# Reading a minibinder's interface with a MarR family regulator

Our starting design is a 91-residue minibinder that rests its first and third helices, with nearby loops, against a MarR family transcriptional regulator from Amycolatopsis.

Target sequence: MSSERTKLVEEVLLKSREMSTATVMFHTAIAETRGLSAVESKVLDYLARFGPQTPKDLAQLSGLAPASVTAMIDRLERKGIVNRERHPDDRRKVLIALDQAAIASGLHLWDHLVKGMYELCDRYTDDELRTIIGFAQAATALTHESTAKLTASGSEATNE

Starting binder: GLSSKVASRYVVNLLFQKLYFGRVDDPEKAAEILRDIIEKKKAKGYKLSPEDLERQLRRFFRLLKKYLKEDSPAKISDEHVEAFIKAVREL

Co-folded model of the target and the binder:
């Protein structure tokens, strides 16, 4: 590998880490603006991506005890961010779903970033954008794989 | 499973997220995104009736008009809604 190529690869790694940090800080700022804890924000992201969940699912996701999950759902419901819905298979069970008004009203918080991203992308050719997309997809898959390896190792260590 | 009503709201929420972050201004391309979401969710066993999908689309985009500002980066028009309803009715 040439010296110039080595430098470029190192810069890709460095800039990828810097971008990841900036993204985390932006999501944290969104959460703080909405009065949400880190755990609450994680739950909302999960509901947005995977749809309605039971309190048991949210307990598993959050690592919280059942009473803490109930308290969190109560807070989110009072804030108008989630709704409780009856489970179709068992009316004693509930599904927790994002409130649509909360989705619609929270949109504004992303306006500057979304507008900026479109302006940023105008600086690139279609081929350059395809390369960027390809890298982002592959890096995301690698990061998921790496996370799974750490989680599996942590589980094995805990069993000791 | 989810009832068709709850699953339809989830589909509409996913559609909105993709339109907003993807800035899909063309109504026909936006309707293709909706078709793709519906196809993938049906493949996973979700129950999605055209009637529930249409009801949830109309409800959500009426709600969205109350909260969208003129400076929003996403432009979702009546033409988009008409394209969505047409796509749903063709299922």
């Amino acid at each position: 590998m040439s010296s110039e190529r080595t430098k470029l690869v190192e810069e890709v790694l460095l800039k990828s880490r810097e971008m990841s940090t900036a993204t985390v800080m932006f999501h944290t700022a969104i959460a703080e603006t909405r009065g949400l804890s880190a755990v609450e924000s994680k739950v909302l992201d999960y509901l947005a991506r995977f749809g309605p969940q039971t309190p048991k699912d949210l307990a598993q996701l959050s690592g919280l005890a059942p009473a803490s999950v109930t308290a969190m759902i109560d807070r989110l419901e009072r804030k108008g961010i989630v709704n409780r819905e009856r489970h179709p298979d068992d009316r004693r069970k509930v599904l927790i779903a994002l409130d649509q008004a909360a989705i619609a009203s929270g949109l504004h918080l992303w306006d500057h970033l979304v507008k900026g991203m479109y302006e940023l992308c105008d600086r690139y050719t279609d081929d350059e954008l395809r390369t960027i997309i390809g890298f982002a997809q592959a890096a995301t898959a690698l990061t998921h794989e790496s996370t799974a390896k750490l989680t599996a190792s942590g589980s094995e260590a805990t069993n000791e | 499973g989810l009832s068709s009503k709850v699953a339809s709201r989830y589909v509409v929420n996913l559609l909105f997220q993709k339109l907003y972050f993807g800035r899909v201004d063309d109504p026909e391309k936006a309707a293709e995104i909706l078709r793709d979401i519906i196809e993938k969710k049906k493949a996973k066993g979700y129950k999605l009736s055209p009637e529930d999908l249409e009801r949830q689309l109309r409800r959500f985009f009426r709600l969205l008009k109350k909260y969208l500002k003129e400076d929003s980066p996403a432009k979702i028009s009546d033409e988009h809604v008409e394209a969505f309803i047409k796509a749903v009715r063709e299922l």

Helix 1 reaches from target Pro52 and Glu85 to Tyr118, while helix 3 lies along target residues Gln100 to Ser105. All structures are computer models, and all binding effects are predicted from them, not measured.

Each mutant is built on the reference, the best design so far. Mutated residues belong to the binder, and the partners they touch belong to the target.

## p.Tyr20Ile and p.Phe60Ile

Tyr20 in helix 1 hydrogen-bonds to Leu107 and Asp111 and touches Trp110; Phe60 in helix 3 meets Gln100. Are two isoleucines positive, negative or null for predicted affinity?

Negative, most likely. Ile60 still meets Gln100, but Ile20 only touches Leu107, so lost reach may be responsible.

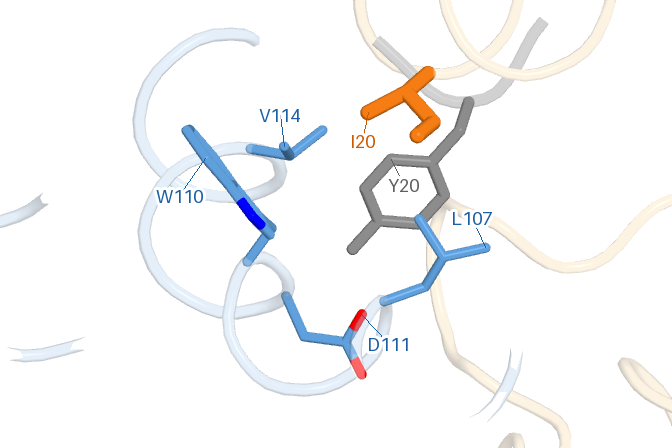
p.Tyr20Ile near target Leu107, Trp110 and Asp111, with the old side chain gray, the new orange and target residues blue. Here and below, any dashes link polar atoms that lie close in one sampled model; the text follows the consensus of the predictions, so the two can differ.

## p.Leu63Trp and p.Leu64Val

In helix 3, Leu63 rests against Gln100 and Ala101, and Leu64 against Ala104. Does this mutant hold on any differently?

Yes, its predicted hold weakens. Trp63 keeps only Ala101, Val64 hardly reaches Ala104, and binder Arg59 loses its hydrogen bond to Gln100. Perhaps the bulky indole unsettles the helix.

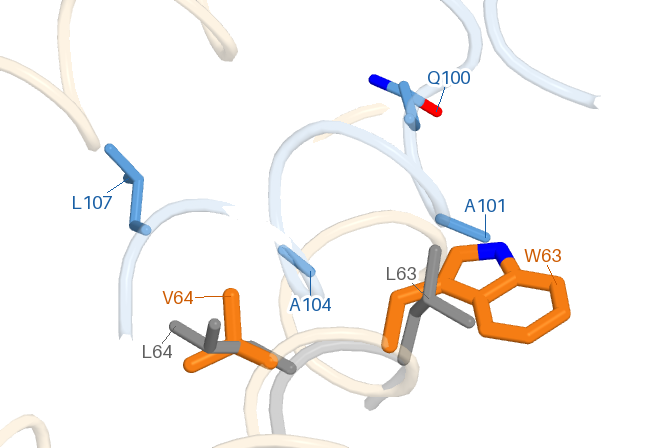
p.Leu63Trp and p.Leu64Val near target Gln100, Ala101 and Ala104.

## p.Asn13Phe and p.Leu14Met

In helix 1, Asn13 hydrogen-bonds to Gln100 and touches Ile103, while Leu14 grazes Ala48 and Arg49. Do these mutations improve binding?

No, predicted binding is far worse. Phe13 meets Ala48 and Ile103 but cannot keep the hydrogen bond, and binder Gln17 loses its bond to Ala48. Met14 finds no steady partner. Either mutation could be responsible.

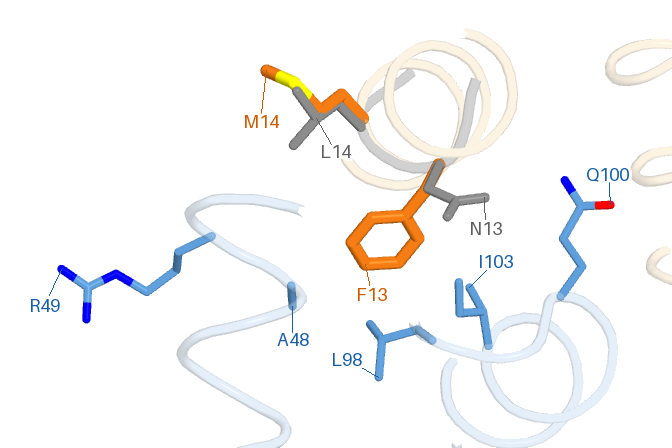
p.Asn13Phe and p.Leu14Met near target Ala48, Gln100 and Ile103.

## p.Tyr10Glu and p.Tyr46Phe

Tyr10 in helix 1 lies along Arg49 to Pro52, hydrogen-bonding to the backbone; loop residue Tyr46 has no steady partner. Could this pair cost some grip?

Yes, the modelled grip loosens. Glu10 touches only Pro52 and Phe46 stays uninvolved, which suggests that the ring at position 10 matters.

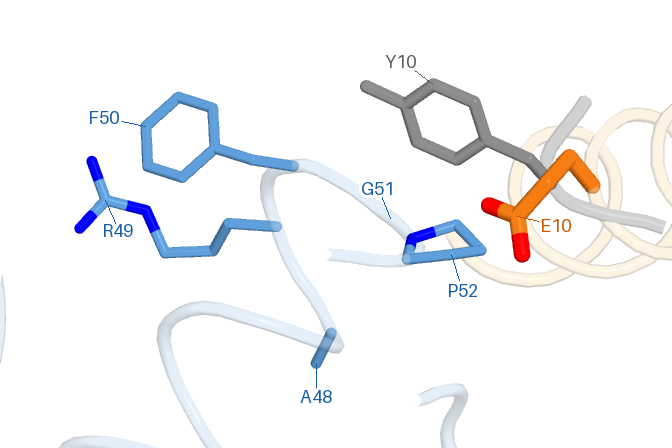
p.Tyr10Glu beside target residues Ala48 to Pro52.

## p.Gly1Ser and p.Val6Gln

Terminal Gly1 brushes the target's His87 to Asp89 loop, and Val6 in helix 1 touches Pro52. Does this pair compromise binding?

No, it is a predicted improvement and becomes the reference. Ser1's backbone hydrogen-bonds to Asp89, and Gln6 bonds to Glu85 and the Arg86 backbone. This polar edge seems to reward hydrogen bonding, though the credit cannot be divided.

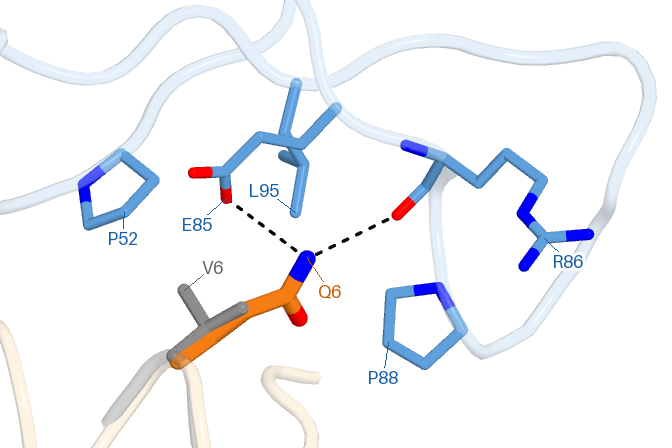
p.Val6Gln near target Pro52, Glu85 and Arg86.

## p.Gln6Val and p.Arg23Gly

Gln6 bonds to Glu85 and Arg86, while loop residue Arg23 leans on Tyr118 and bonds to it through the backbone. What follows for binding?

Predicted binding falls. Val6 returns to Pro52, and Gly23 keeps only the backbone bond. Lost polar contacts and lost packing may both contribute.

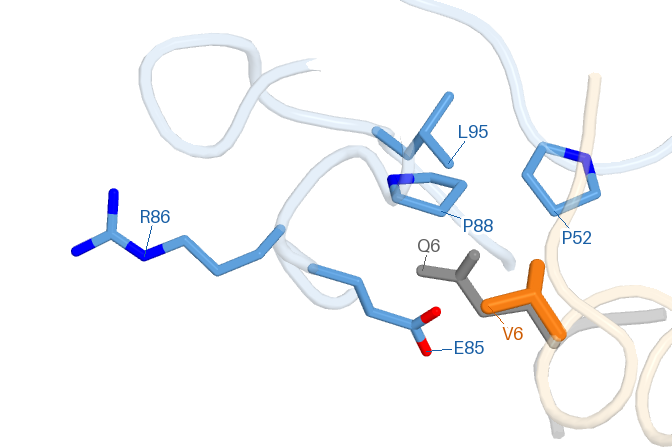
p.Gln6Val near target Pro52, Glu85 and Arg86.

## p.Ser1His and p.Leu63Val

Ser1 bonds to Asp89, and Leu63 covers Gln100 and Ala101. Is this pair positive, negative or null for computed affinity?

Null, most likely. His1 loses the bond and Val63 keeps only Ala101, so neither lost contact looks essential.

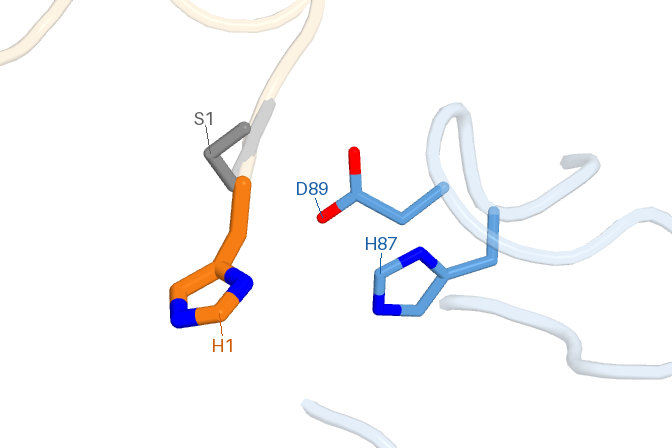
p.Ser1His near target His87 and Asp89.

## p.Leu63Val and p.Leu64Asp

Leu63 meets Gln100 and Ala101, while Leu64 now only skims Ala104. Does replacing both alter the hold?

Not really; the predicted hold is much as before. Neither new residue makes steady contact, but binder Tyr67 gains Ala101 and binder Lys69 gains His108, possibly compensating.

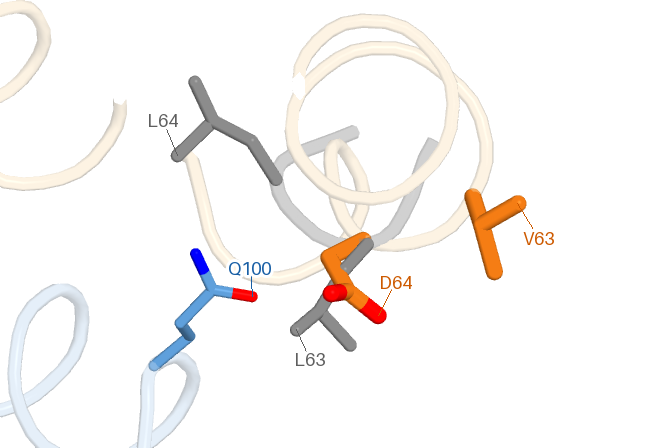
p.Leu63Val and p.Leu64Asp near target Gln100, with the old binder overlaid on the new pose.

## p.Tyr10Ile and p.Asn13Arg

Tyr10 hydrogen-bonds to the Arg49 backbone, and Asn13 to Gln100. Does this mutant bind better?

No, it is predicted to bind worse. Both bonds vanish, leaving Ile10 on Gly51 and Pro52, and Arg13 on Ile103. The original side chains probably place their polar groups more suitably.

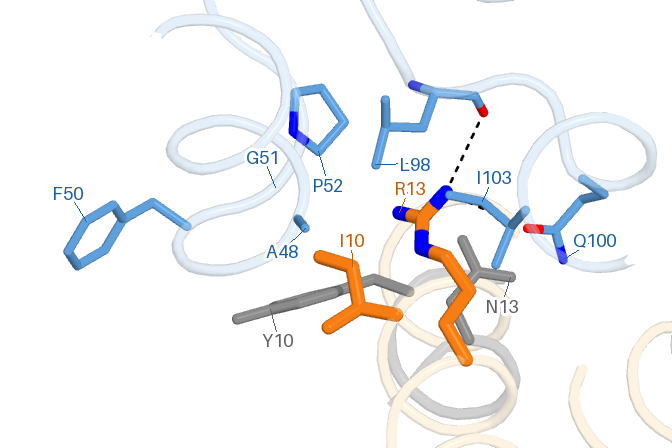
p.Tyr10Ile and p.Asn13Arg near target Gly51, Pro52, Gln100 and Ile103.

## p.Gln6Met and p.Arg9Asn

Gln6 hydrogen-bonds to Glu85, and Arg9, a helical turn along, forms a salt bridge with it. Could replacing both cost grip?

Yes, the computed grip slackens. Met6 lies against Pro52, Glu85 and Leu95, while Asn9 touches only Gln100. Depriving the carboxylate of both polar partners may be the cost.

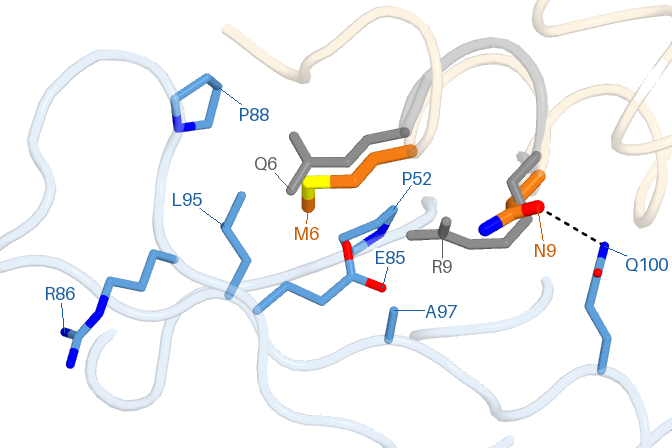
p.Gln6Met and p.Arg9Asn near target Glu85, Leu95 and Gln100.

## p.Gln6Phe and p.Pro73Phe

Gln6 bonds to Glu85 and Arg86; loop residue Pro73 touches Asp111 and Val114. Do two phenylalanines compromise binding?

No, predicted binding roughly matches the reference. Phe6 trades hydrogen bonds for packing, while Phe73 adds Lys115, Tyr118 and a backbone bond to Asp111. A loss and a gain may cancel.

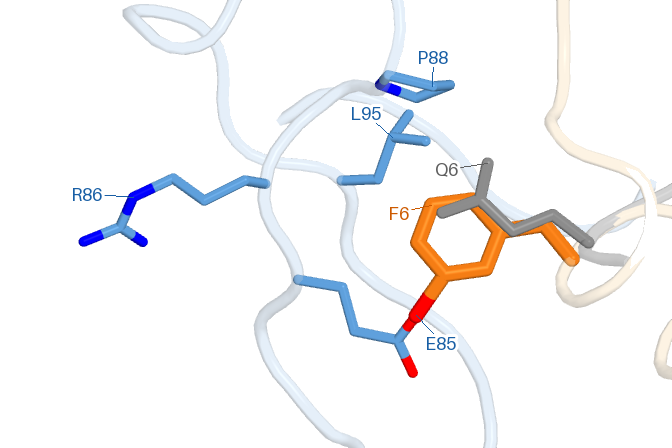
p.Gln6Phe near target Glu85, Pro88 and Leu95.

## p.Tyr20Leu and p.Gln56Asp

Tyr20 bonds to Leu107 and Asp111 and touches Trp110 and Val114; Gln56 in helix 3 grazes Gln100. What is the consequence for binding?

Essentially none is predicted. Asp56 has no steady partner, and Leu20 keeps Leu107 and Trp110, suggesting that hydrophobic contact can suffice here.

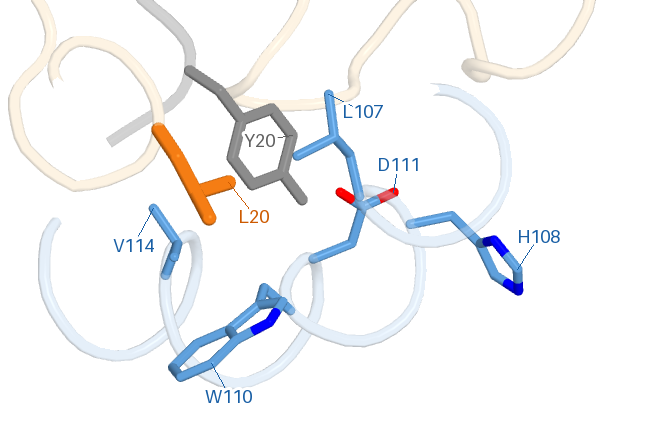
p.Tyr20Leu near target Leu107, Trp110 and Asp111.

## p.Arg9Gly and p.Phe16Asn

Arg9 pairs with Glu85, and Phe16 in helix 1 covers Ile103 and Leu107. Is this mutant's predicted effect positive, negative or null?

Most likely null. Both new residues scarcely reach the target, and binder Phe60 picks up Ile103. The contacts do not readily explain such tolerance.

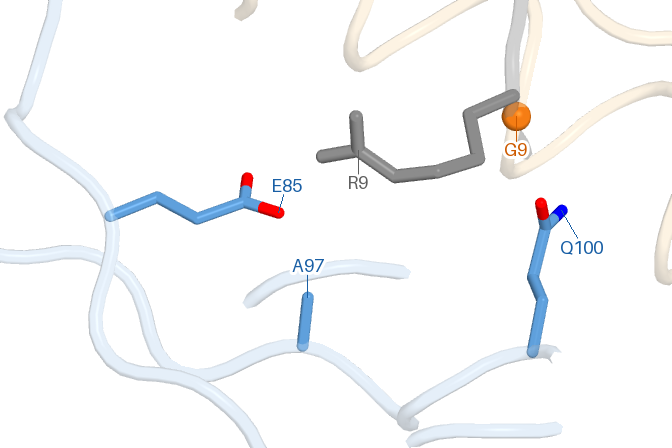
p.Arg9Gly near target Glu85, Ala97 and Gln100.

## p.Arg9Gly and p.Leu14His

Arg9 bridges to Glu85, while Leu14 only brushes Ala48 and Arg49. Does this combination change the hold?

Yes, the predicted hold is far weaker. Gly9 loses the bridge, His14 makes no steady contact, and binder Gln17 loses Ala48. Since the previous mutant tolerates Gly9, suspicion falls on position 14, where leucine may support the binder's own packing.

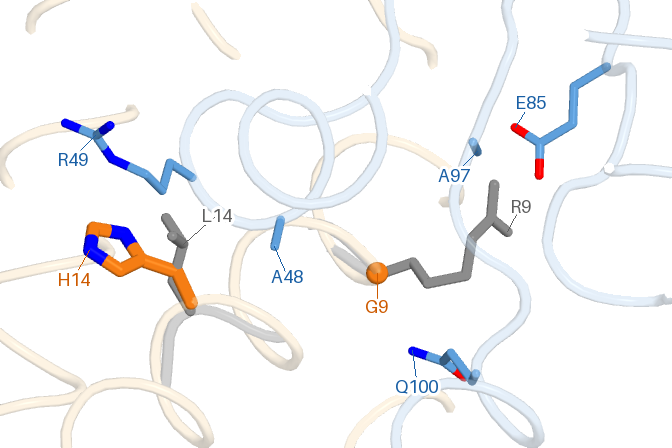
p.Arg9Gly and p.Leu14His near target Ala48, Arg49 and Glu85.

## p.Tyr20Leu and p.Leu63Tyr

Tyr20 sits among Leu107, Trp110, Asp111 and Val114, and Leu63 against Gln100 and Ala101. Does this pair raise binding?

No, predicted binding stays about level. Tyr63 keeps both partners, and Leu20 retains only Trp110. That contact, which Ile20 lacks, may be the useful one.

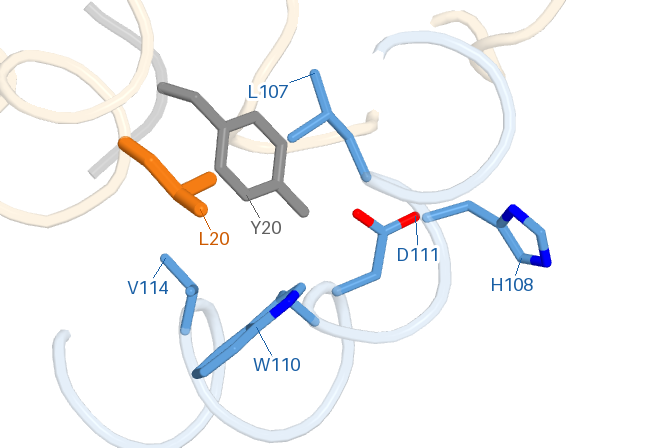
p.Tyr20Leu near target Leu107, Trp110 and Val114.

## p.Arg9Gly and p.Phe60Met

Arg9 pairs with Glu85 and, like Phe60, touches Gln100. Could these mutations loosen the grip?

No, the modelled grip stays much the same. Flexible Met60 still meets Gln100, and binder Gln56 gains a hydrogen bond there. The salt bridge again seems dispensable with Gln6 present.

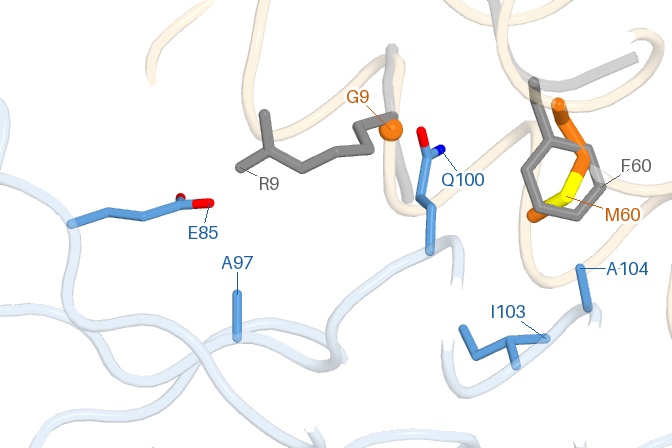
p.Phe60Met and p.Arg9Gly near target Glu85, Gln100 and Ile103.

## p.Gln6Gly and p.Arg23Tyr

Gln6 bonds to Glu85 and Arg86, and Arg23 rests on Tyr118. Is binding compromised in this mutant?

Yes, severely, by prediction. Tyr23 preserves arginine's contacts, but Gly6 has no steady partner, and binder Ser1 and Gly22 lose their hydrogen bonds. Glycine may both remove an anchor and loosen the helix.

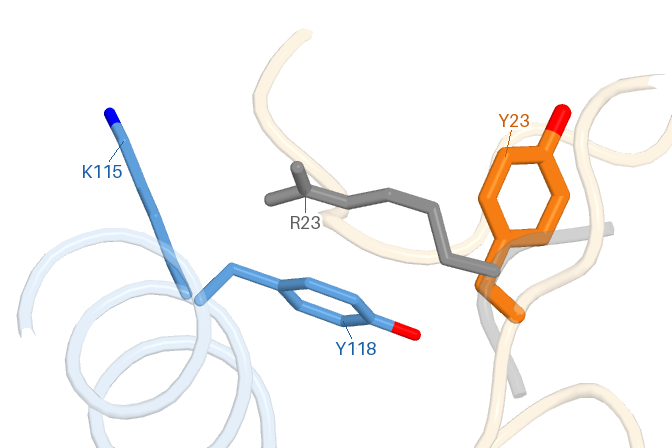
p.Arg23Tyr near target Lys115 and Tyr118.

## p.Gln17Ile and p.Pro73Phe

Gln17 in helix 1 hydrogen-bonds to the Ala48 backbone, and Pro73 touches Asp111 and Val114. What happens to binding?

Predicted binding is enhanced, and this mutant becomes the reference. Ile17 settles against Ile103, while Phe73 spans Asp111, Val114, Lys115 and Tyr118, its backbone bonding to Asp111. Added nonpolar surface plausibly suits this helical face, although neither mutation is tested alone.

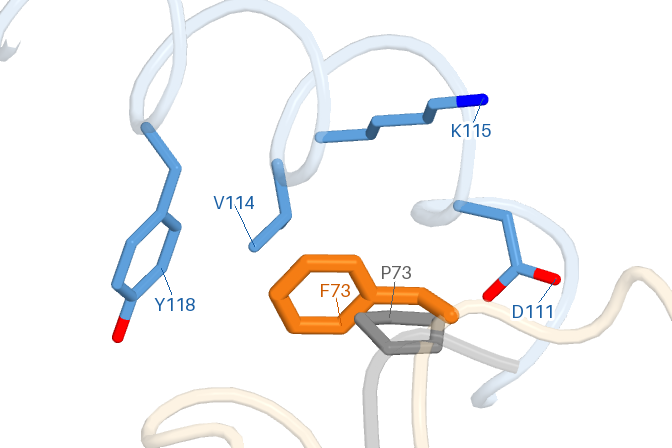
p.Pro73Phe near target Asp111, Val114, Lys115 and Tyr118.

## What this target wants

The best design carries p.Gly1Ser, p.Val6Gln, p.Gln17Ile and p.Pro73Phe, and is predicted to bind far better than the start.

Final binder: SLSSKQASRYVVNLLFIKLYFGRVDDPEKAAEILRDIIEKKKAKGYKLSPEDLERQLRRFFRLLKKYLKEDSFAKISDEHVEAFIKAVREL

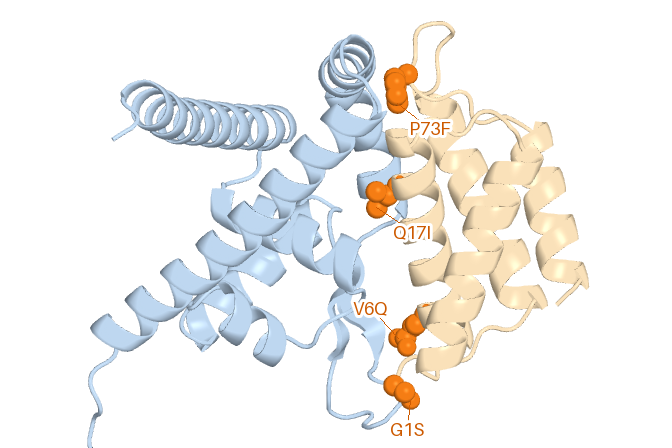
The final complex, with the target pale blue, the binder pale orange and side chains that differ from the start as orange spheres.

Because mutations come in pairs, preferences at single positions are inferences. Early in helix 1, the predictions favor well-placed hydrogen bonds: Gln6 to target Glu85 and Arg86, Tyr10 to the backbone of target Arg49, and Asn13 to target Gln100. Elsewhere they favor hydrophobic packing: Ile17 on target Ile103, tyrosine or leucine at position 20 near target Leu107 and Trp110, and Phe73 across target Val114 and Tyr118.

Binder positions 1, 9 and 16 and much of helix 3 tolerate some change. The predictions discourage replacing Tyr10, Asn13 or the inconspicuous Leu14, and they disfavor the mutants with glycine, valine or methionine at position 6, isoleucines at 20 and 60, or Trp63 beside Val64.